Design review of a nanobody against a Helicobacter bilis zinc finger protein

The site on this target, a CHC2-type zinc finger domain-containing protein from Helicobacter bilis, posed a problem of mixed chemistry. Aromatic side chains on short strands and loops lay among polar residues, lysines and glycines, so a binder had to cover greasy surface without stranding charges or hydrogen-bonding groups. Every structure and binding effect described here was computed, and none was measured.

Target sequence: MIPKERIQEVKDKDLVNVCERLGIELQKNGRNYVAICPFHIENKASFTINTQKNLWYCFGCGEGGDTIKLYMKMKNVNFVKAIDELSTLA

Starting nanobody: QVQLVESGGGLVQPGGSLRLSCVDSRSTLSTLSRNWYRQAPGKERELVAALDSGGTTYYADSVKGRFTISRDNAKNTVYLQMRDLKPEDTAVYYCNLFDEETWRFGPWGQGTQVTVSS

This is the structural model for those sequences.
Amino acid sequence: MIPKERIQEVKDKDLVNVCERLGIELQKNGRNYVAICPFHIENKASFTINTQKNLWYCFGCGEGGDTIKLYMKMKNVNFVKAIDELSTLA
Amino acid sequence: QVQLVESGGGLVQPGGSLRLSCVDSRSTLSTLSRNWYRQAPGKERELVAALDSGGTTYYADSVKGRFTISRDNAKNTVYLQMRDLKPEDTAVYYCNLFDEETWRFGPWGQGTQVTVSS
Repeated sequence: MIPKERIQEVKDKDLVNVCERLGIELQKNGRNYVAICPFHIENKASFTINTQKNLWYCFGCGEGGDTIKLYMKMKNVNFVKAIDELSTLA
Repeated sequence: QVQLVESGGGLVQPGGSLRLSCVDSRSTLSTLSRNWYRQAPGKERELVAALDSGGTTYYADSVKGRFTISRDNAKNTVYLQMRDLKPEDTAVYYCNLFDEETWRFGPWGQGTQVTVSS
């Protein structure tokens, strides 16, 4: 069982930095960042990071979440492994 | 508590049409993206169509030209008009709202079954 505070620490990691470490090419758009979504085929950026909420959402495929969900989807790993790997991410 | 109610599903023959409806008590909010998803047995849920708060529509490639999303503001209802239905459109269809202000999904409903069979 992963402690709640460790889960929250991982959720609070800066999503912009996590995306960059995962190879997602971000473009600044006001307070937010946008990118071509890695989870569906598109040629227009619809993947959006809300920096104030530290959450992502893709308007083109309707997926969204926090750092943990992003990592799980990008690396195809389960919840426990995602937290473990995110905990060691600089 | 928000309660989404999907309706309009059923059994149709290939080439047929259905209109799905989704009523939401919170749909007076101007910050909502209104999304239709579907999930076939053994598959992941996928977006079928979306209407964001600014009026921009998005469609999965597999349904472009056949499905149309629309909204009736007076009734707080979002519709999915499905035409030229195919067996591969068979799935449970879900409506879900994404709040563009809070950046959160609403609760998922039970969905409405669409079955396309000859």

Residues were numbered sequentially along each chain, without an antibody numbering scheme. At the start, the binder's CDR3 lay across the target's strands around Y57, its CDR2 met target F59 and G60, and its framework residues Y37 and L47 reached target G62.

Mutant 1. D52Y and W103L were made in the starting design. Binder D52 had rested against target F59, while W103 had covered target T48, N50, L55, W56, Y57 and F59. Predicted engagement of the target waned sharply, and no reliable pose emerged. Leucine probably could not span the surface covered by the indole, although the tyrosine may also have been too bulky.

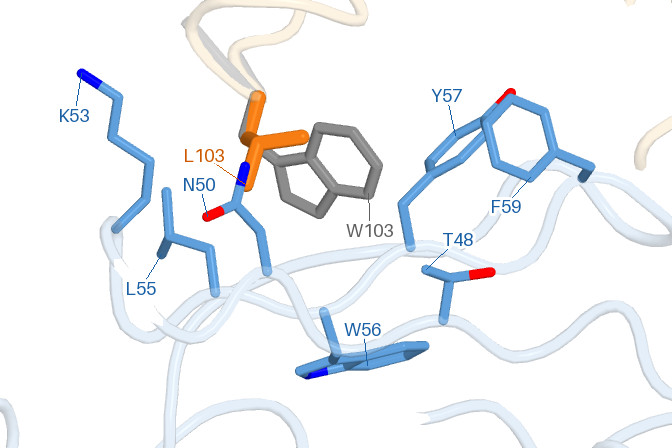
W103L (old side chain gray, new one orange) is overlaid on the earlier pose, with target residues including L55, W56 and Y57 in blue. In every panel, a dashed line is a polar contact in that particular model; the text goes by what most predictions agree on, which may be fewer bonds.

Mutant 2. S33N and E100K changed a binder serine that had grazed target Y57 and F59 and a glutamate that had leaned on F59. With both present, the binder's hold was predicted to loosen, and its placement became uncertain. Losing an acid and adding a base may have been unfavorable at a site bearing lysines, but the asparagine's share was unknown.

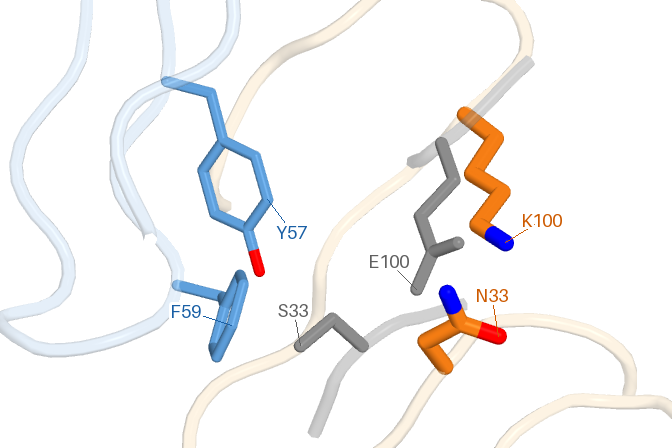
S33N and E100K are shown with target Y57 and F59.

Mutant 3. The binder was altered by F98V and E100Q, where F98 had lain against target Y57 and E100 against F59. Its modelled grip was greatly loosened, with no dependable binding geometry. Valine is shorter than phenylalanine and has no flat face to offer a tyrosine, a plausible cost alongside the lost charge.

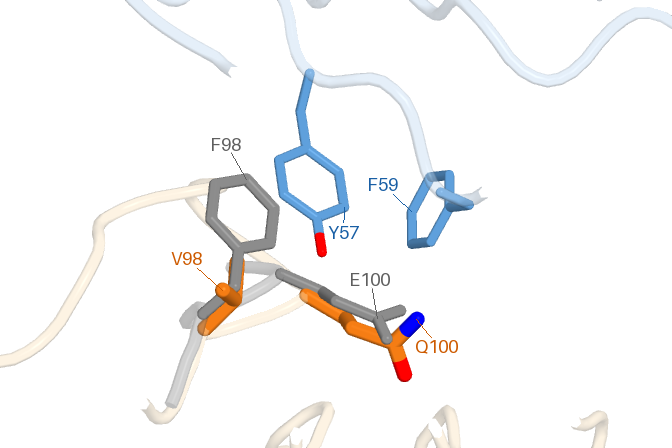
F98V and E100Q are overlaid on the earlier pose near target Y57 and F59.

Mutant 4. N35E replaced the binder's hydrogen-bond partner for target Y57, and E101D shortened a side chain that had just reached target K53. The binder ended up much weaker in the prediction and could not be placed with confidence. Burying a carboxylate beside the target's aromatic rings was a likely penalty, and aspartate may also have fallen short of the lysine.

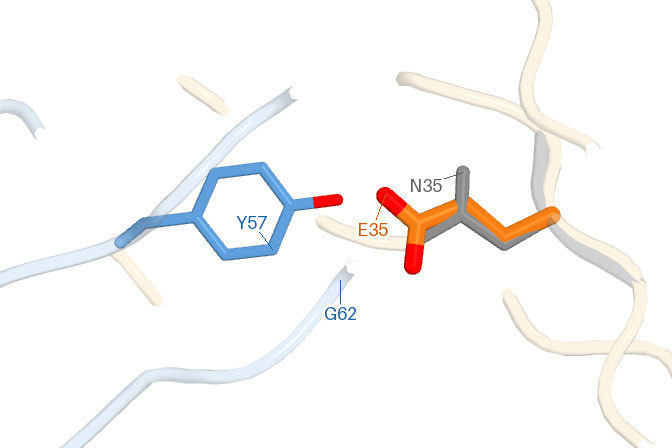
N35E is overlaid on the earlier pose near target Y57 and G62.

Mutant 5. E100Y and T102W put aromatic rings into CDR3, where E100 had contacted target F59 and T102 had brushed target K53 and L55. Computed affinity declined steeply, and no trustworthy pose was found. The two large rings may have crowded the loop that presented binder W103.

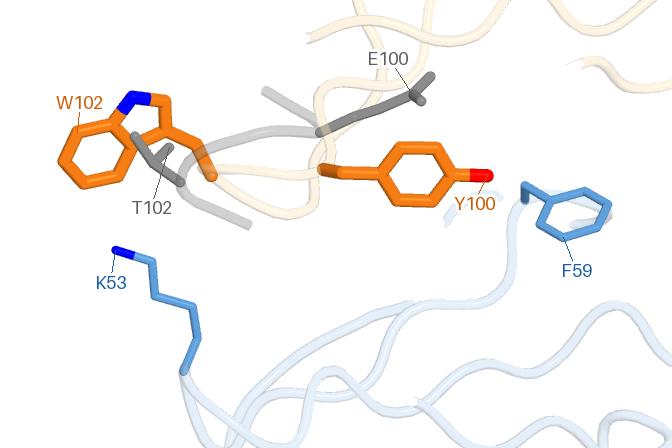
E100Y and T102W are shown with target K53 and F59.

Mutant 6. W103Q and F105L replaced the binder tryptophan that lay across the target's strands and the phenylalanine that met target Y57 and G64. Modelled engagement fell off heavily, leaving the pose unresolved. As in mutant 1, losing the broad indole surface was the natural suspect, though it was again one of two changes.

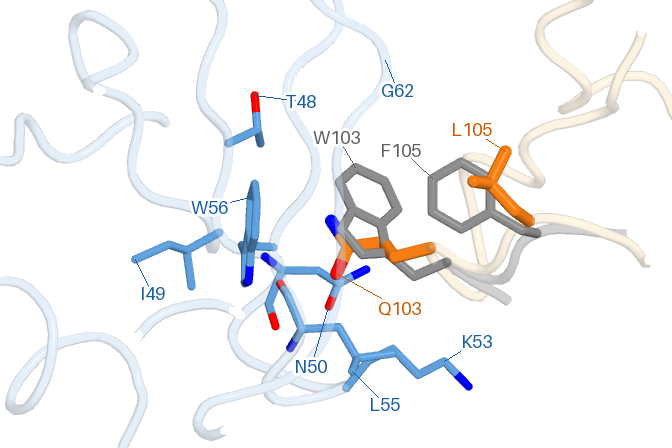
W103Q and F105L are overlaid on the earlier pose near target T48, N50, L55, W56 and G62.

Mutant 7. A50S and F105P changed a CDR2 alanine that had skimmed target F59 and the same CDR3 phenylalanine beside target Y57 and G64. With this pair, the hold was predicted to tighten, and the mutant became the running best. P105 kept the Y57 contact, while S50 had no consistent partner. The pose shifted: binder Y37 hydrogen-bonded to the backbone of target F59, F98 reached that residue's ring, and R104 met target L55. Binder N35 lost its bond to Y57, and L47 left target C61 and G62. Proline may have stiffened CDR3 in a useful shape, but neither substitution was tested alone.

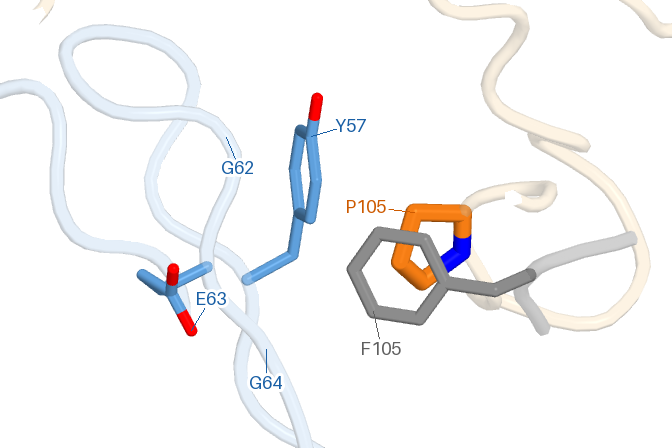
F105P is shown with target Y57, G62, E63 and G64.

Mutant 8. The running best was altered by F98L and E101D. Binder F98 had by then touched both target Y57 and F59, and E101 had still only brushed K53. The predicted grip slackened greatly, and no credible pose remained. Leucine kept the hydrophobicity, so ring shape may have mattered at 98, unless the shortened acid, shared with mutant 4, was responsible.

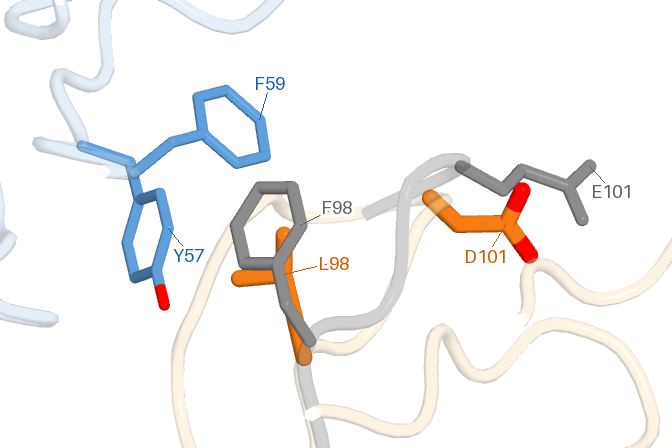
F98L and E101D are shown with target Y57 and F59.

Mutant 9. R104K and P105Q replaced binder residues that had rested on target L55 and Y57, respectively. The result was a far weaker binder in the model, with no settled position. Lysine preserved the charge, which suggested that the loss lay in proline's rigidity or arginine's flat guanidinium group.

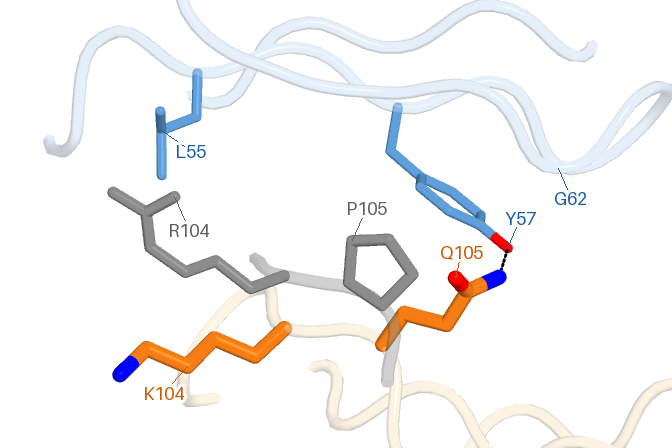
R104K and P105Q are shown with target L55, Y57 and G62.

Mutant 10. N35L and D52I made two polar binder positions aliphatic. In the running best, N35 had only grazed target Y57, and D52 had lacked a regular partner. Predicted affinity improved, and this became the running best on top of A50S and F105P. Both new side chains settled against target F59. In a shifted pose, binder S33 and L47 joined them there and L47 regained target C61, while the bond from Y37 to the F59 backbone and the R104 contact with L55 were lost. The pair probably gave the phenyl ring a nonpolar pocket in place of polar groups that were costly to bury.

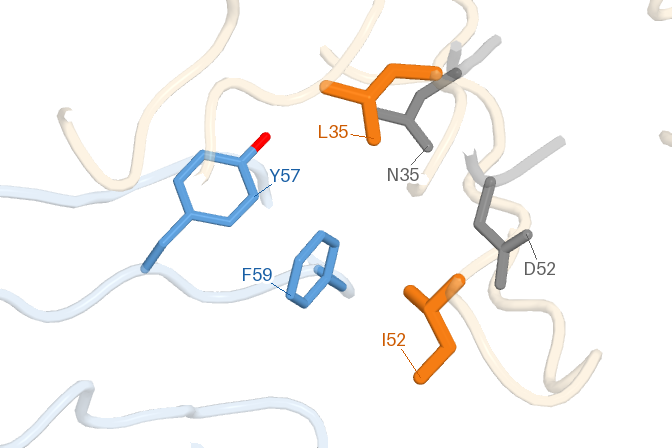
N35L and D52I are shown with target Y57 and F59.

Mutant 11. W103S and P105W moved the tryptophan along CDR3. Binder W103 had hydrogen-bonded to target T48 and covered N50, L55, W56 and Y57, and P105 had also touched Y57. Computed engagement waned drastically, without a reliable pose. An indole at 105 apparently could not make up for removing both the original one and the proline.

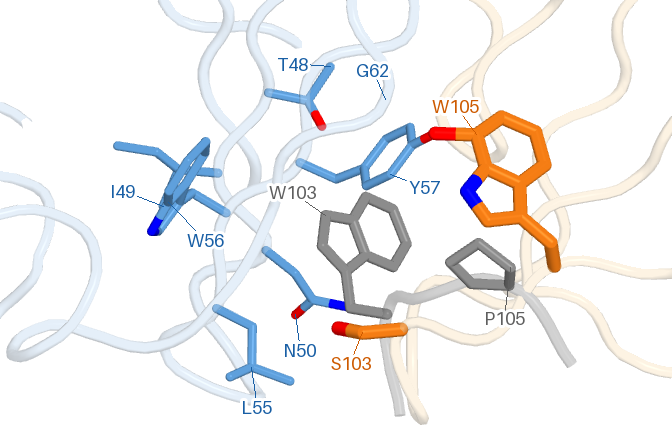
W103S and P105W are shown with target T48, N50, L55, W56, Y57 and G62.

Mutant 12. L35R and P105E introduced charges where the binder had met target F59 and Y57. With them present, the hold was predicted to loosen greatly, and the binder's location was uncertain. Either charge would probably have had to shed water against an aromatic ring with little compensation.

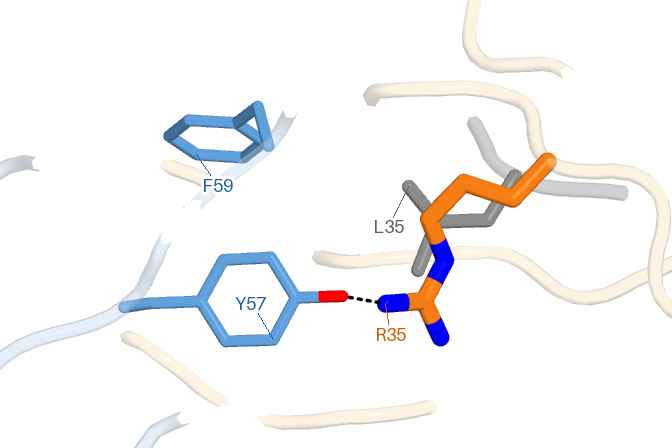
L35R is shown with target Y57 and F59.

Mutant 13. The binder was altered by L35Y and Y58W. L35 had touched target F59, while binder Y58 had spread over target K44, A45, S46, F59 and G60 and hydrogen-bonded to the A45 backbone. The modelled grip was much loosened, and no convincing pose appeared. Both larger rings may have overfilled their spaces, and tryptophan lacked the tyrosine hydroxyl.

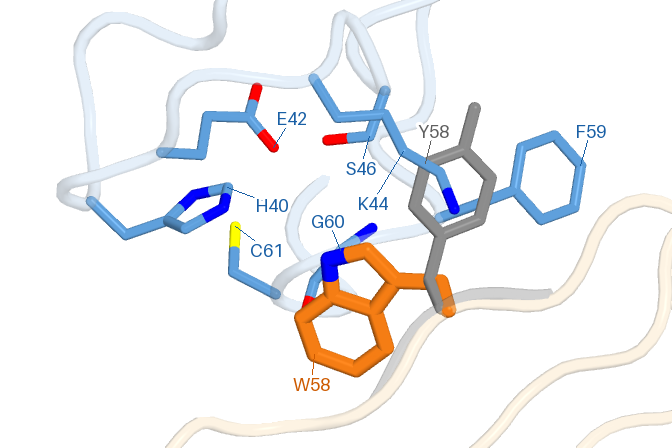
Y58W is overlaid on the earlier pose near target K44, S46, F59 and G60.

Mutant 14. T56D and Y58E placed acids in CDR2, where T56 had grazed target K44 and Y58 had made its broad contact. The binder ended up weaker by prediction. E58 formed a salt bridge with K44, but D56 found no steady partner. As the pose moved, binder Y37 gained target F59 and C61, S33 lost F59, and L47 lost C61 and G62. An exposed ion pair seemed a poor exchange for the tyrosine's packing and backbone bond.

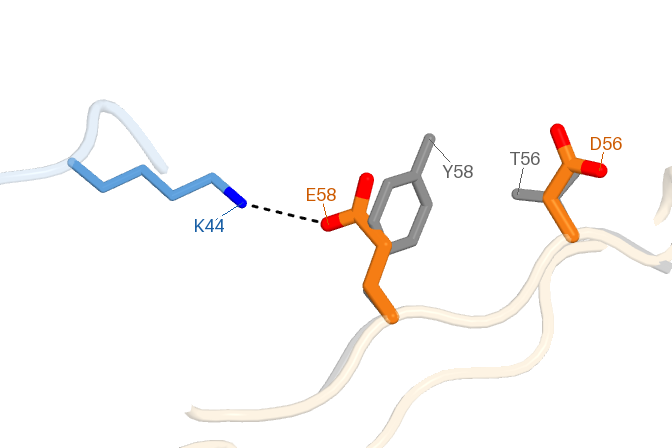
T56D and Y58E are shown with target K44, the old binder overlaid on the new pose.

Mutant 15. S33L and T57H changed a binder serine that had lain against target F59 and a threonine whose backbone had hydrogen-bonded to target K44. Predicted affinity declined markedly. L33 and H57 nevertheless kept those same interactions, so the contacts did not explain the loss.

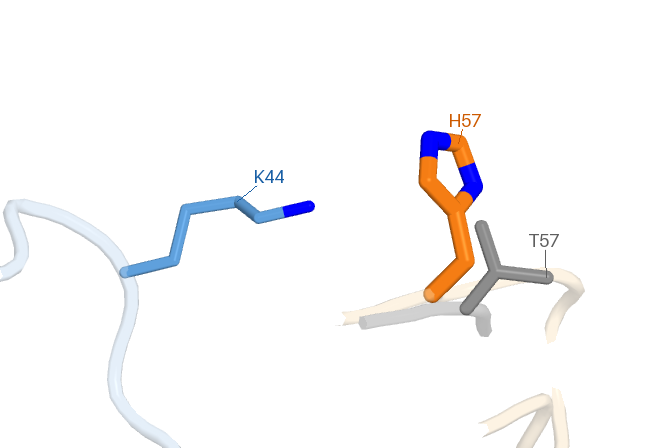
T57H is shown with target K44.

Mutant 16. S50M and Y58L were made together. Binder S50 had by this stage touched target F59 and hydrogen-bonded to its backbone, and Y58 had covered K44 to S46, F59 and G60. Modelled engagement waned severely. M50 touched F59 without the hydrogen bond, and L58 made no lasting contact. The pose shifted, with binder Y37 gaining the F59 backbone and C61, but S33 and L35 leaving F59 and L47 leaving C61. Removing two hydroxyls and adding bulk at 50 probably disrupted the pocket.

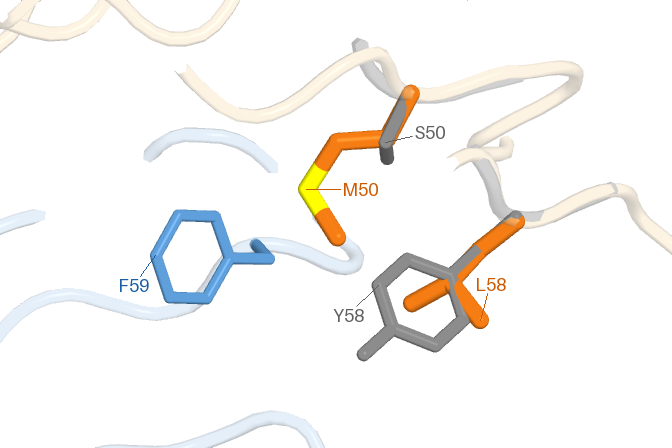
S50M and Y58L are shown with target F59, the old binder overlaid on the new pose.

Mutant 17. I52V and F98S shrank two binder side chains that had contacted target F59, with F98 also touching Y57. With both present, the hold was predicted to loosen greatly, and no pose could be trusted. Serine probably left the larger gap, although the trimmed isoleucine could have contributed.

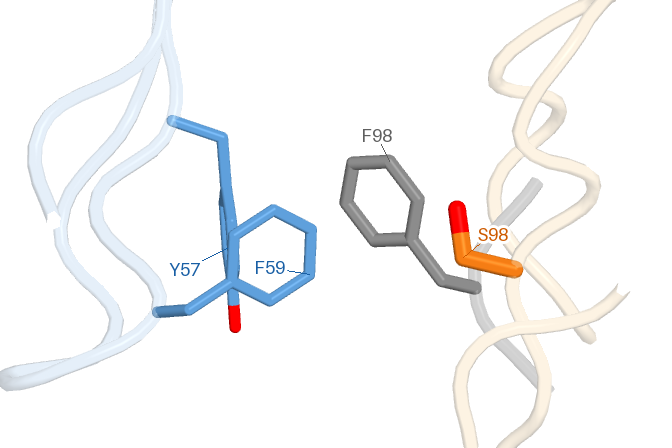
F98S is overlaid on the earlier pose near target Y57 and F59.

Mutant 18. The binder was altered by T31N and T102L. T31 had made no consistent target contact, and T102 had only skimmed target L55. The predicted grip tightened, and both substitutions were carried into the running best. N31 still had no partner and L102 still only skimmed L55, so the contacts left the gain unexplained.

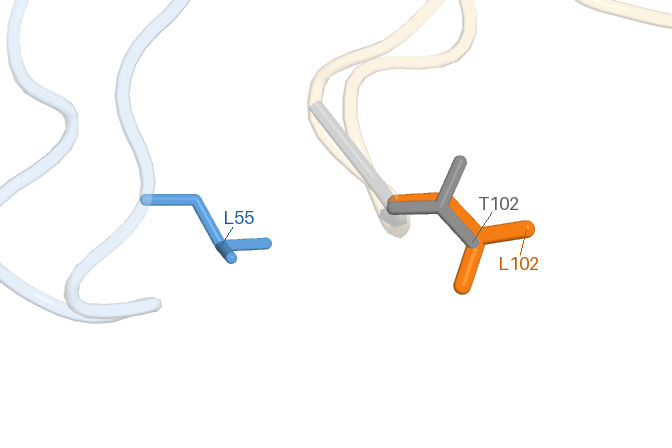
T102L is shown with target L55.

Mutant 19. S33P and F98I replaced binder residues that had both touched target F59, with F98 touching Y57 as well. The computed result was a much weaker binder. Both new residues kept those partners, and binder W103 gained F59, so the contacts offered no clear cause. Proline may have strained CDR1, or isoleucine may have fitted the rings less closely.

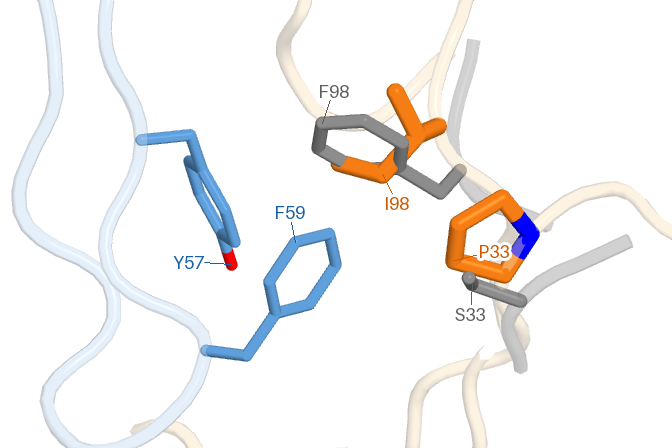
S33P and F98I are shown with target Y57 and F59.

The best design overall was mutant 18, which carried T31N, N35L, A50S, D52I, T102L and F105P. It was predicted to bind far better than the start, and its interface was modelled with confidence.

Final nanobody: QVQLVESGGGLVQPGGSLRLSCVDSRSTLSNLSRLWYRQAPGKERELVASLISGGTTYYADSVKGRFTISRDNAKNTVYLQMRDLKPEDTAVYYCNLFDEELWRPGPWGQGTQVTVSS

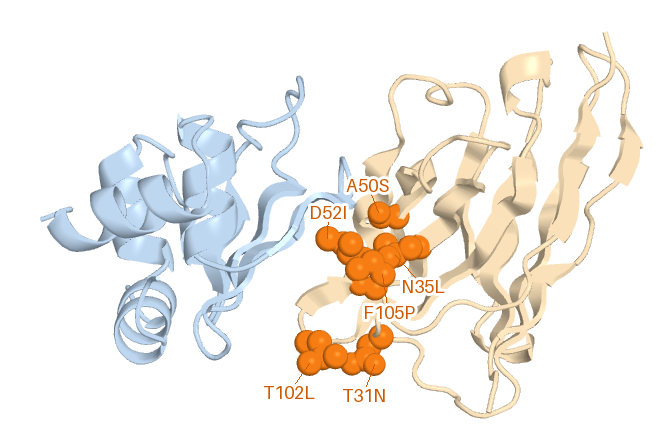
The final complex is shown with the target in pale blue, the binder in pale orange and the side chains that differ from the start as orange spheres.

The predictions favored a binder that enclosed target F59 and covered the neighboring Y57, though paired substitutions left each position's role an inference. Around F59 they favored medium aliphatic side chains at binder 35 and 52, serines at 33 and 50, the latter bonding to the target backbone, and L47 extending along the loop to G62. Binder F98 bridged both target rings, while Y37 hydrogen-bonded to Y57 and a compact P105 rested against it. On one flank, W103 covered the strands and bonded to target T48, and E101 formed a salt bridge with target K53. On the other, binder Y58 lay across target K44 to S46, and the backbone of binder T57 bonded to K44.

The predictions disfavored every mutant that replaced binder F98, W103 or Y58, even with another hydrophobic residue. They also counselled against charges at 35 or 105, added bulk around the F59 pocket, and changing the glutamates at 100 and 101.